This target is a DsbA-family protein from Gammaproteobacteria, and the sequence used here may be only one domain of it. Proteins of this family are known for thiol-disulfide chemistry, carried out at a Cys-X-X-Cys active site. The binder is a minibinder of 83 residues. Every structure and every change in binding described below is computed, and none of it has been tested in the lab.

Target sequence: MVKIHYLYDPMCGWCFGATPLVEMMYEMTSIQLVMHPGGMIKRREIDSGFRKMAQSHDQKIALSTGQVFSQAYHERLSGNESIILDSYITAQAIWVMEKHYDKGFLMLKSIQQAHYQSALDTSNPNVLAEIAIRLGADKHHWFDLMSAEGGHSSNAIQKSHMLMQQWSLQGFPSFIVEKEGKYTRLPHAQFYNNITGWRALLESL
Starting binder sequence: MRELSEEELKGLLFFKFYQLGGDDDDDPDFNLWDFEKPESRKNKKYREKVKEAADEYEEFKGVKFSEDEVFDLVVEFLKELRQ

Folding the sequences together gives this model.
């Protein structure tokens, strides 16, 4: 059994681009996927300059990975609607889904789809709750679990920063294979549009 | 003379250093955490990253940063991550 540490952020476009790579690891029974939230963005409303930078980067991501950014998402970025990004509340929701429902990756994927494809406000606790409930979370306990786990998810983010420094990781997404006490970085970037090569790499571990 | 703002720091770092999940992660001559080392300020690879960030920020935000200002922003961001 091989453990793979995945350093990610729910608001990172390259992490959305990496979804096919991560999903393959999640589906392989020979791999234990361990997810570490990055906390890239404390809750903030993004301005027109930030939106233009995001659109430029999103175009590069789409070309490199084949992931689809919806027309609705592009129109939202180009418009005047308030857009709030929050890497902490999204990581908190993913933490709850992982700890209590064993569905951390599915929650991450659903949040990314809500943001990049459905143009939904993932900073809104009710949007996150609706996603979680569709994945099987108990609607009567969801907000209590979110409240109870806030400190733990923040600690997980701090741990991620320490691991990035320890492992000399320089951004998101990043992948570290842990096997027999050794830690090796996977060169994921060359596989964004080469799923066959990625599978071969993962099977060689 | 410019005071750092959380918004300016996060915006610059988010798009230039933390969203660089591409081939730059395979570069043995670059490590984001080494921006705090004095020798990085004169290192060609780090100067290139800083210049790219400054040019991109000017293009999208309309604010002109010198390369040294960008270095200082990255150093401040790394200090905040340790807290």
């Amino acid at each position: 059994m091989v453990k793979i540490h995945y350093l990610y952020d729910p608001m990172c476009g390259w992490c959305f681009g990496a979804t096919p790579l991560v999903e393959m690891m999640y589906e392989m029974t020979s791999i234990q996927l361990v997810m570490h939230p990055g906390g890239m963005i404390k809750r903030r409303e993004i301005d027109s300059g930030f939106r233009k930078m995001a659109q430029s980067h999103d175009q590069k991501i789409a070309l490199s990975t084949g992931q689809v950014f919806s027309q609705a998402y592009h129109e939202r970025l180009s418009g005047n609607e308030s857009i709030i990004l929050d890497s902490y509340i999204t990581a908190q929701a993913i933490w709850v889904m992982e700890k209590h429902y064993d569905k951390g990756f599915l929650m991450l994927k659903s949040i990314q789809q809500a943001h990049y494809q459905s143009a939904l406000d993932t900073s809104n606790p009710n949007v996150l709750a609706e996603i979680a409930i569709r994945l099987g979370a108990d609607k009567h306990h969801w907000f209590d679990l979110m409240s109870a786990e806030g400190g733990h998810s923040s600690n997980a983010i701090q741990k991620s920063h320490m691991l990035m420094q320890q492992w000399s990781l320089q951004g998101f997404p990043s992948f570290i294979v842990e096997k027999e006490g050794k830690y090796t970085r996977l060169p994921h970037a060359q596989f964004y549009n080469n799923i066959t090569g990625w599978r071969a790499l993962l099977e060689s571990l | 003379m410019r005071e750092l703002s959380e918004e300016e720091l996060k915006g610059l770092l988010f798009f230039k250093f933390y969203q660089l999940g591409g081939d730059d992660d395979d570069d043995p001559d670059f490590n984001l955490w080494d921006f705090e080392k004095p020798e990085s300020r004169k290192n060609k690879k780090y100067r290139e990253k800083v210049k790219e960030a400054a040019d991109e920020y000017e293009e999208f935000k309309g604010v002109k940063f010198s390369e040294d200002e960008v270095f200082d922003l990255v150093v401040e961001f790394l200090k905040e991550l340790r807290q």

The site includes one side of that active-site motif (Cys12, Gly13, Trp14) and the helices and loops around it. Much of it is greasy: Met40, Ile41, Phe50, Met53, Met164 and Phe172. Charged residues are scattered among these, with Arg44, Lys52, Lys60 and Arg185 positive and Asp47 negative. The starting binder covers the site mainly with its first helix, helped by a loop and by residues from its later helices. It is the first reference, and a variant replaces the reference only when it is predicted to bind better.

The first variant is Phe15Gln + Glu56Leu. It should bind the target less tightly than the reference. In the reference, Phe15 on helix 1 lies against the target's Phe50, Met53, Ala54 and His57, while Glu56 on helix 4 hydrogen-bonds to His57. The variant's modelled pose is too uncertain to read new contacts from. Glutamine is polar, so it probably suits the greasy patch under Phe15 poorly. The reference stays.

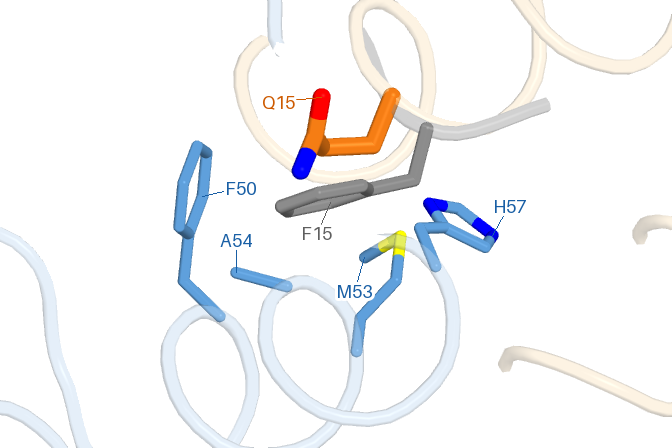
Close-up of Phe15Gln, with the old side chain gray, the new one orange and the target's Phe50, Met53, Ala54 and His57 blue. Only one of the repeated predictions is pictured each time, with dashes for its possible hydrogen bonds; the text counts only contacts that most of the models share.

With Phe15Asn + Asn31Leu, the binder is predicted to hold the target far less firmly. Phe15 is the same helix 1 aromatic, and Asn31, in a loop, hydrogen-bonds to the target's Ser168. Again the pose can't be trusted in detail. Asparagine is short as well as polar, so it likely covers even less of the greasy patch, though the loss at Asn31 may matter too. The reference is unchanged.

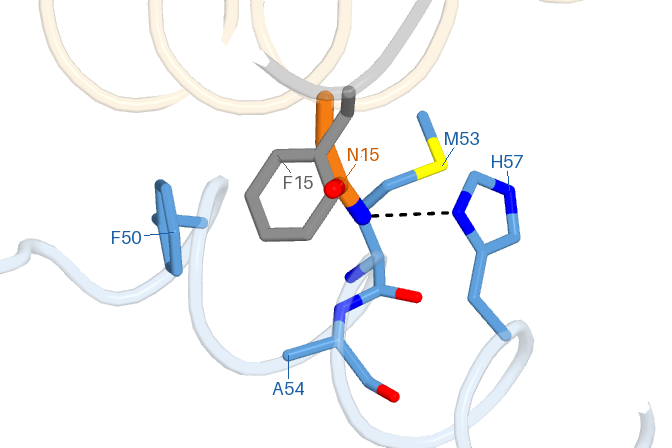
Close-up of Phe15Asn, with the target's Phe50, Met53, Ala54 and His57.

Predicted change in binding for Phe17Arg + Gln19Val + Asp27Leu: a large decrease. Phe17 only grazes the target's Gln170 and Gly171, and Asp27 has no lasting contact. Gln19, on helix 1, makes a hydrogen bond to Trp14 through its backbone. Without a reliable pose for the variant, the contacts don't show which change does the harm. The starting design remains the reference.

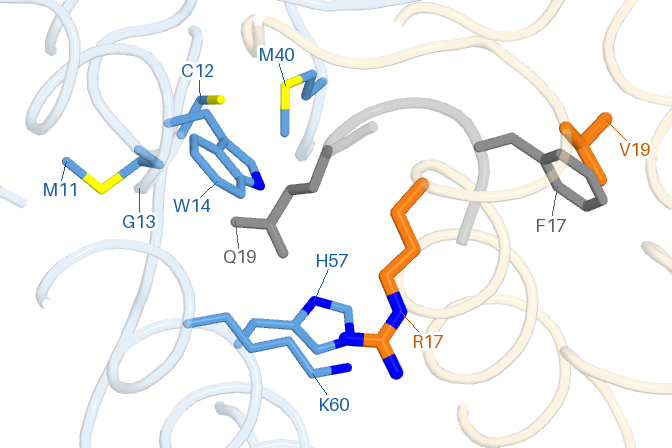
Close-up of Phe17Arg and Gln19Val, laid onto the earlier design's pose, near the target's Met11, Cys12, Gly13, Trp14, Met40, His57 and Lys60.

The Tyr18Met + Asp24Lys + Lys61Ala variant should bind the target more tightly than the reference. Tyr18, on helix 1, touches the target's Met40 and Phe172. Met18 keeps both, adds Met164, and gains a backbone-to-backbone hydrogen bond with Phe172. Lys24 merely brushes Ala189, and Ala61 gives up a salt bridge with Asp47. Flexible, greasy methionine plausibly suits this methionine-rich pocket, but the three changes come as a set. This variant becomes the reference.

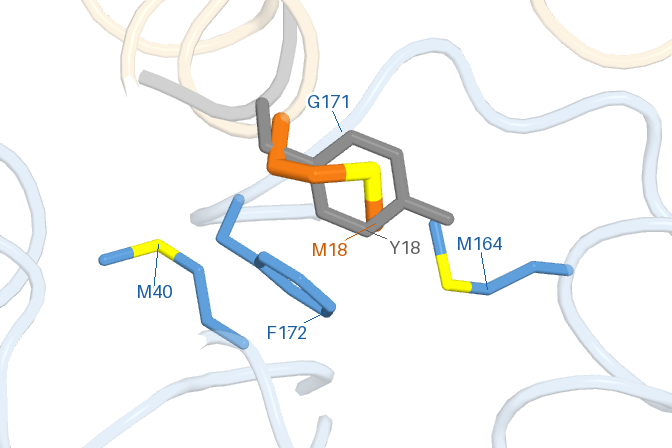
Close-up of Tyr18Met, with the target's Met40, Met164, Gly171 and Phe172.

With Gly22Leu + Asp23Ser + Phe60Met + Arg82Tyr, the binder is predicted to hold the target far less firmly. In the reference, Gly22's backbone hydrogen-bonds to the target's Tyr192, Asp23 rests on Trp14, Phe60 covers Lys52, Met53 and Ser56, and Arg82 hydrogen-bonds to Gln165. The new pose is unreliable, so the loss can't be assigned. One possibility is that leucine's bulk crowds a spot where glycine fits. The reference holds.

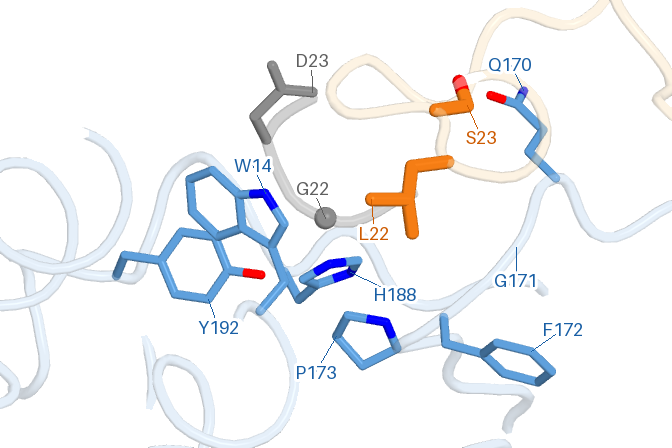
Close-up of Gly22Leu and Asp23Ser, laid onto the earlier design's pose, near the target's Trp14, Gln170, Gly171, Phe172, Pro173, His188 and Tyr192.

Predicted change in binding for Phe14Glu + Gly22Glu + Pro28Glu + Phe60Tyr: a decrease. Glu14 keeps the target's Ile41 and forms a salt bridge with Arg44, but loses Met40. Glu22 touches Trp14 and no longer makes the backbone hydrogen bond to Tyr192. Position 28 has no lasting contact before or after. Tyr60 keeps all of Phe60's contacts and adds a hydrogen bond to Ser56. The new polar contacts apparently don't repay what is lost, perhaps because a charge at position 14 sits poorly in greasy surroundings. The reference stays.

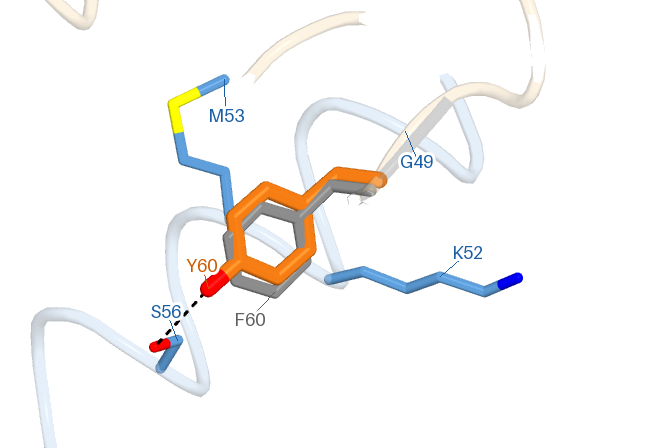
Close-up of Phe60Tyr, with the target's Gly49, Lys52, Met53 and Ser56.

The Gly11Phe + Met18Tyr + Gly22Tyr + Trp33Lys variant should bind the target far less tightly than the reference. The binder takes a different pose, in which Phe11 and Tyr22 have no lasting contact and Tyr18 only skims the target's His57. Trp33, on helix 2, had lain against Met164 and Gln165; Lys33 keeps just a hydrogen bond to Gln165's backbone. Lysine can't replace tryptophan's broad aromatic face, which may help explain the loss. The reference is kept.

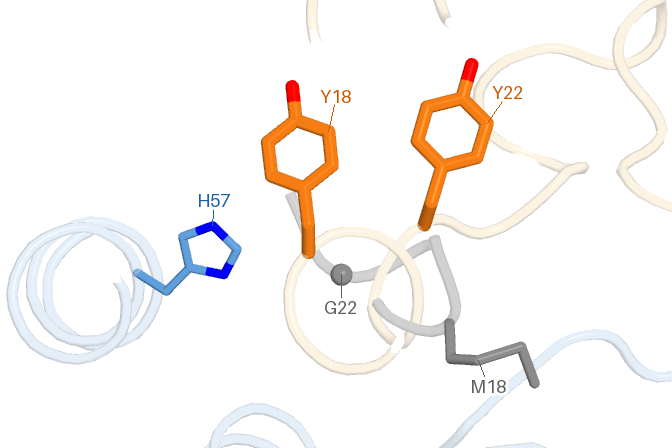
Close-up of Met18Tyr and Gly22Tyr, with the old binder laid onto the new pose, near the target's His57.

With Gly11Phe + Leu12Met, the binder is predicted to hold the target far more firmly. Gly11, on helix 1, barely reaches Arg44 and Phe50. Phe11 lies against both, and against Ile41. Met12 keeps Leu12's contacts with Phe50 and Met53. Nearby, Phe15 turns from Ala54 and His57 toward Met40 and Ile41. The likely reason is that phenylalanine fills greasy space that glycine leaves empty, although Leu12Met isn't tested apart from it. This variant is the new reference.

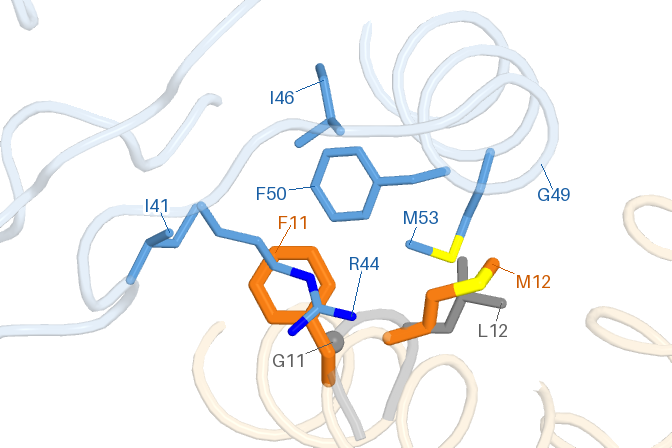
Close-up of Gly11Phe and Leu12Met, with the target's Ile41, Arg44, Ile46, Gly49, Phe50 and Met53.

Predicted change in binding for Phe11Met + Phe15Lys + Phe17Tyr: a large decrease. Phe11 and Phe15 sit side by side over the target's greasy patch, sharing Ile41 and Phe50, while Phe17 just grazes Gln170. No trustworthy pose shows where the new side chains go. A charged lysine at position 15 probably pays a price for being placed among greasy residues. The reference stands.

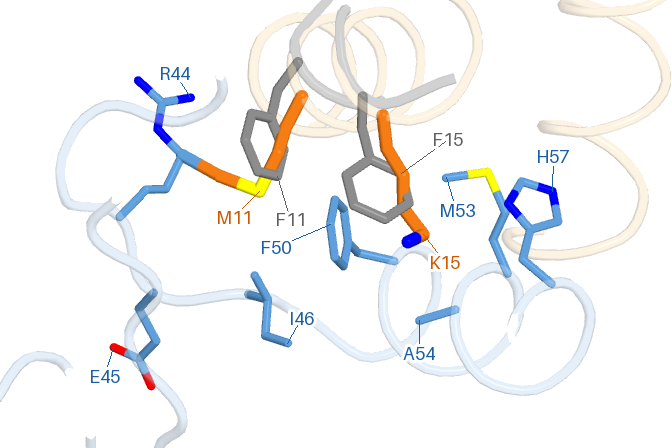
Close-up of Phe11Met and Phe15Lys, with the target's Arg44, Glu45, Ile46, Phe50, Met53, Ala54 and His57.

The Glu8Ala + Lys16Val + Asp25Val + Leu81Ala variant should bind the target far less tightly than the reference. Glu8 sits near the target's Asp47, a like charge, and Ala8 removes that clash. Val16 gains Met53. Asp25, in a loop, touches Pro187 and Ala189, and its side chain hydrogen-bonds to Gln190 and to the backbones of His188, Ala189 and Gln190. Val25 only brushes Gln170, and Ala81 loses Leu81's contact with His161. Valine's side chain can't hydrogen-bond, a likely part of the cost. The reference remains.

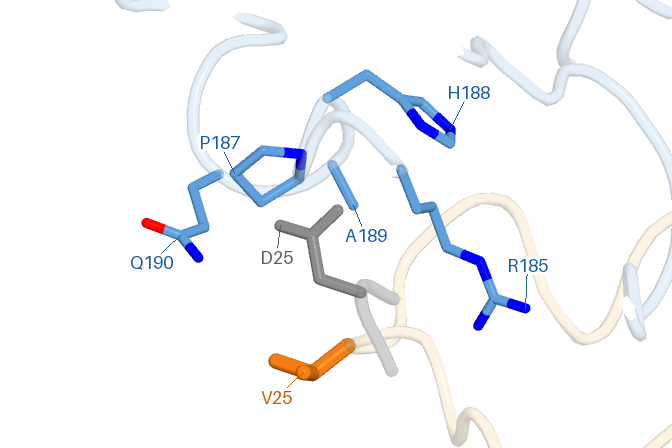
Close-up of Asp25Val, with the target's Arg185, Pro187, His188, Ala189 and Gln190.

With Met12Phe + Gln19Phe + Asp23Asn, the binder is predicted to hold the target about as firmly. The pose moves. Phe12 loses the target's Phe50 and Met53, and Phe19 gives up Cys12, Trp14 and Met40 for a glancing touch on Gln170 and Gly171. Asn23 keeps Trp14 and adds Tyr192. Elsewhere, Lys10 gains a salt bridge with Asp47 while Glu7 loses one with Arg44. Gains and losses may simply offset each other. With no improvement, the reference isn't replaced.

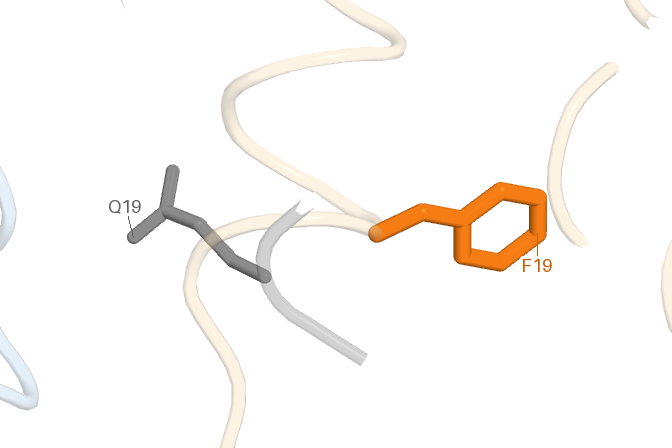
Close-up of Gln19Phe, with the old binder laid onto the new pose and no target residue close enough to be drawn.

Predicted change in binding for Glu7Ile + Glu8Lys + Phe11Leu + Phe15Leu: a large decrease. Lys8 forms a salt bridge with the target's Asp47, where Glu8 had been a like charge. Ile7, however, loses the salt bridge with Arg44. Leu11 still touches Ile41, Arg44 and Phe50, but Leu15 keeps only Phe50 and Met53, losing Met40 and Ile41. Leucine is smaller than phenylalanine and not aromatic, so it probably fills the patch less well. The reference is unchanged.

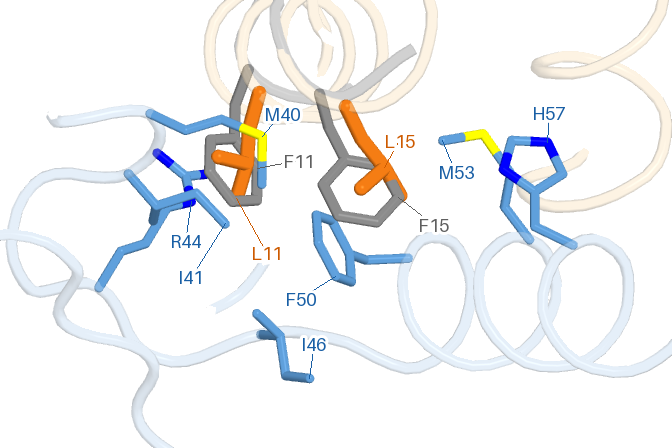
Close-up of Phe11Leu and Phe15Leu, with the target's Met40, Ile41, Arg44, Ile46, Phe50, Met53 and His57.

The Glu8Lys + Phe15Tyr + Asp23Glu + Leu32Ile variant should bind the target more tightly than the reference. Lys8 again pairs with the target's Asp47. Tyr15 keeps all of Phe15's contacts: Met40, Ile41, Phe50 and Met53. Glu23 stays on Trp14 and adds a salt bridge with Lys60, and Ile32 keeps its backbone hydrogen bond to Gln170 while also touching that residue. Opposite charges now meet at two positions, a plausible source of the gain, though the changes aren't separated. This variant becomes the reference.

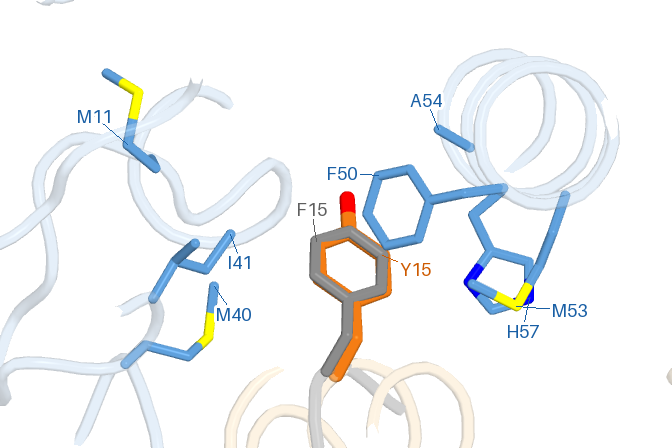
Close-up of Phe15Tyr, with the target's Met11, Met40, Ile41, Phe50, Met53, Ala54 and His57.

With Lys8Arg + Gln19Trp + Leu81Ile, the binder is predicted to hold the target far less firmly. Arg8 keeps the salt bridge with Asp47, and Ile81 keeps His161 and adds Met40. Gln19 had touched Cys12 and Trp14, its side chain hydrogen-bonding to Trp14's backbone. Trp19 drops Trp14 but reaches Asp9, Met11, Cys12, Ile41, Leu85 and Phe172. Nearby, Tyr15 loses Ile41 and Lys16 loses His57. More contacts at position 19 don't bring better predicted binding; tryptophan's bulk may disturb its neighbors. The reference stays.

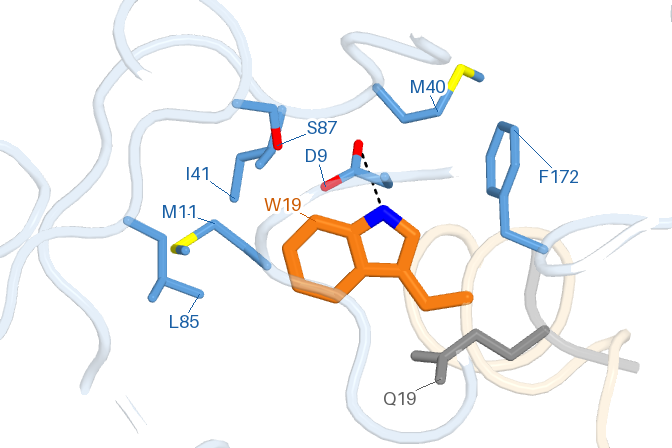
Close-up of Gln19Trp, with the target's Asp9, Met11, Met40, Ile41, Leu85, Ser87 and Phe172.

Predicted change in binding for Phe11Tyr + Gly22Ala + Lys24Trp + Phe60Val: a large decrease. Tyr11 keeps Phe11's contacts with the target's Ile41, Arg44 and Phe50, so those don't explain the drop. Ala22 loses the backbone hydrogen bonds to His188 and Tyr192, and Val60 trades Met53 for Gly49 while keeping Lys52. Trp24 only grazes Gln170. Even alanine's small side chain may be too much at position 22. The reference holds.

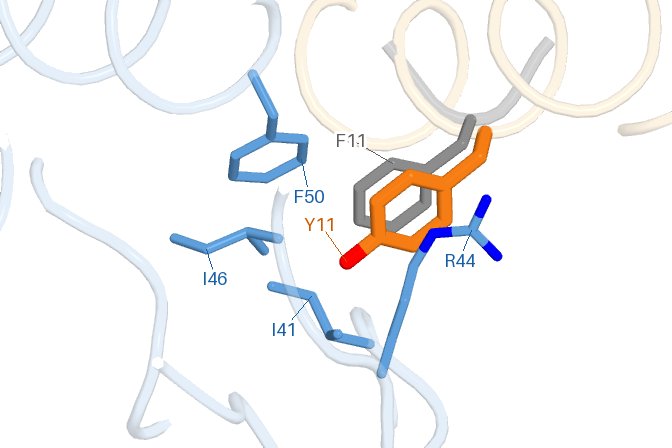
Close-up of Phe11Tyr, with the target's Ile41, Arg44, Ile46 and Phe50.

The Phe11Leu + Gln19Phe + Glu23Pro variant should bind the target far less tightly than the reference. The binder shifts, leaving Leu11 without lasting contact and Phe19 just brushing Gln170. Pro23 still touches Trp14 but can't form Glu23's salt bridge with Lys60. The salt bridges to Arg44 and Asp47 pass from Glu7 and Lys8 to Glu6 and Lys10. Charge pairing is thus largely preserved, which suggests that the lost greasy contact matters more. The reference is kept.

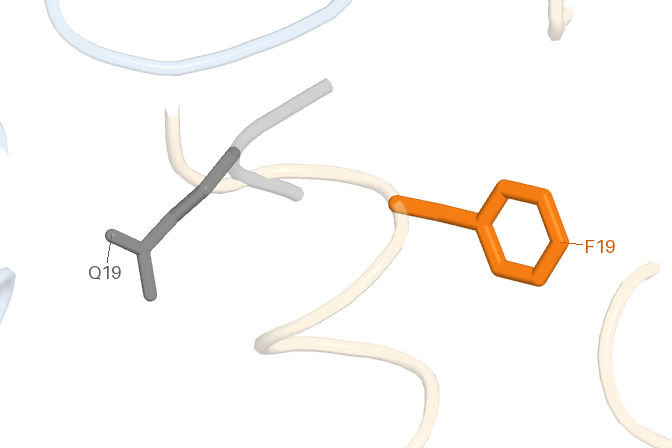
Close-up of Gln19Phe, with the old binder laid onto the new pose and no target residue close enough to be drawn.

With Gln19Tyr + Glu23Gln + Phe60Trp, the binder is predicted to hold the target far less firmly. Tyr19 hydrogen-bonds to the target's Asp9 and spreads over Met11, Cys12, Met40, Ile41 and Phe172, but leaves Trp14. Gln23 touches Trp14 and Tyr192, and Trp60 keeps Met53 but not Lys52. Tyr15 loses Met40 and Ile41. Uncharged glutamine can't keep the salt bridge with Lys60, which may be part of the cost. The reference stands.

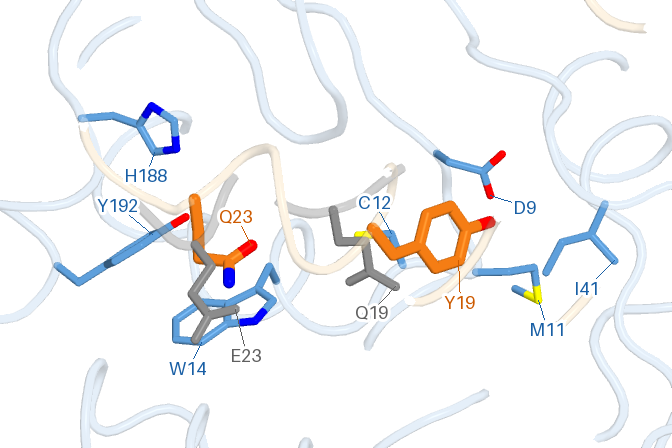
Close-up of Gln19Tyr and Glu23Gln, with the target's Asp9, Met11, Cys12, Trp14, Ile41, His188 and Tyr192.

Predicted change in binding for Gln19Phe + Glu23Pro + Ile32Leu: a decrease. Here Phe19 does settle on the target, against Asp9, Met11, Cys12, Met40, Ile41 and Phe172. Pro23 touches Trp14, Phe172 and Pro173, and Leu32 keeps Ile32's contacts with Gln170. Against that, the salt bridge to Lys60 is gone, Tyr15 loses Met40 and Met18 loses Phe172. Phe19 may be competing with its neighbors for the same greasy surface. The reference is not replaced.

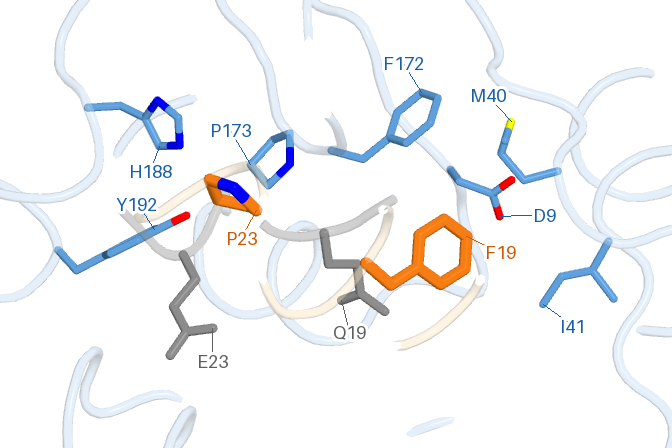
Close-up of Gln19Phe and Glu23Pro, with the target's Asp9, Met40, Ile41, Phe172, Pro173, His188 and Tyr192.

The best design overall is therefore the variant that brought in Lys8, Tyr15, Glu23 and Ile32, on top of the earlier Phe11, Met12, Met18, Lys24 and Ala61. It is predicted to bind far better than the starting design, and its modelled interface is confident.

Final binder sequence: MRELSEEKLKFMLFYKFMQLGGEKDDDPDFNIWDFEKPESRKNKKYREKVKEAADEYEEFAGVKFSEDEVFDLVVEFLKELRQ

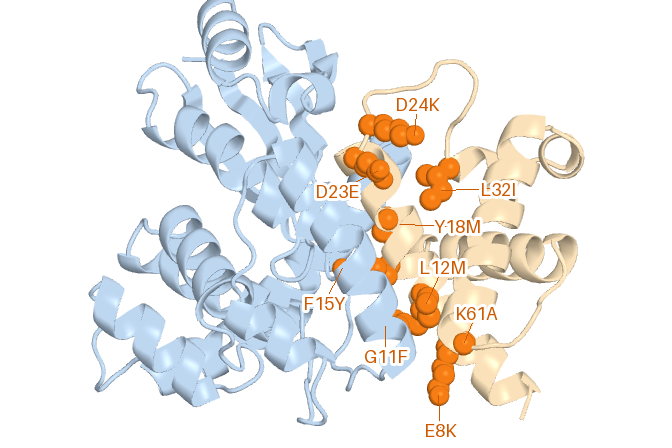
The whole final complex, with the target pale blue, the binder pale orange and the side chains that differ from the start shown as orange spheres.

What this target wants, as far as the predictions go, is a first helix that lays a greasy, largely aromatic face over Met40, Ile41, Phe50 and Met53. Position 15 gives the steadiest signal: phenylalanine and tyrosine appear in the favored designs, while every variant with glutamine, asparagine, lysine or leucine there is predicted to be worse. Position 11 favors phenylalanine over glycine, provided the pose holds. Methionine does well at positions 12 and 18.

Around that core, the predictions favor charges that answer the target's own: Glu7 for Arg44, Lys8 for Asp47, Glu23 for Lys60 and Asp26 for Arg185. Such pairs help but don't suffice, since Lys8 also appears in a much weaker variant. Asp25 is worth keeping for its hydrogen bonds to the loop at 188 to 190, as is Trp33 for its cover over Met164 and Gln165.

Some positions call for restraint. Gly22 is best left as glycine, since every replacement comes in a weaker variant. Gln19 is also best kept: larger aromatics can touch more of the target, yet none improves the prediction, and one variant with Phe19 merely matches its reference. Phe60 likewise has no better substitute among those tried. These last lessons are tentative, because every variant combines several changes. The broader caution is firmer: adding contacts is not enough if the new side chain displaces neighbors that already fit.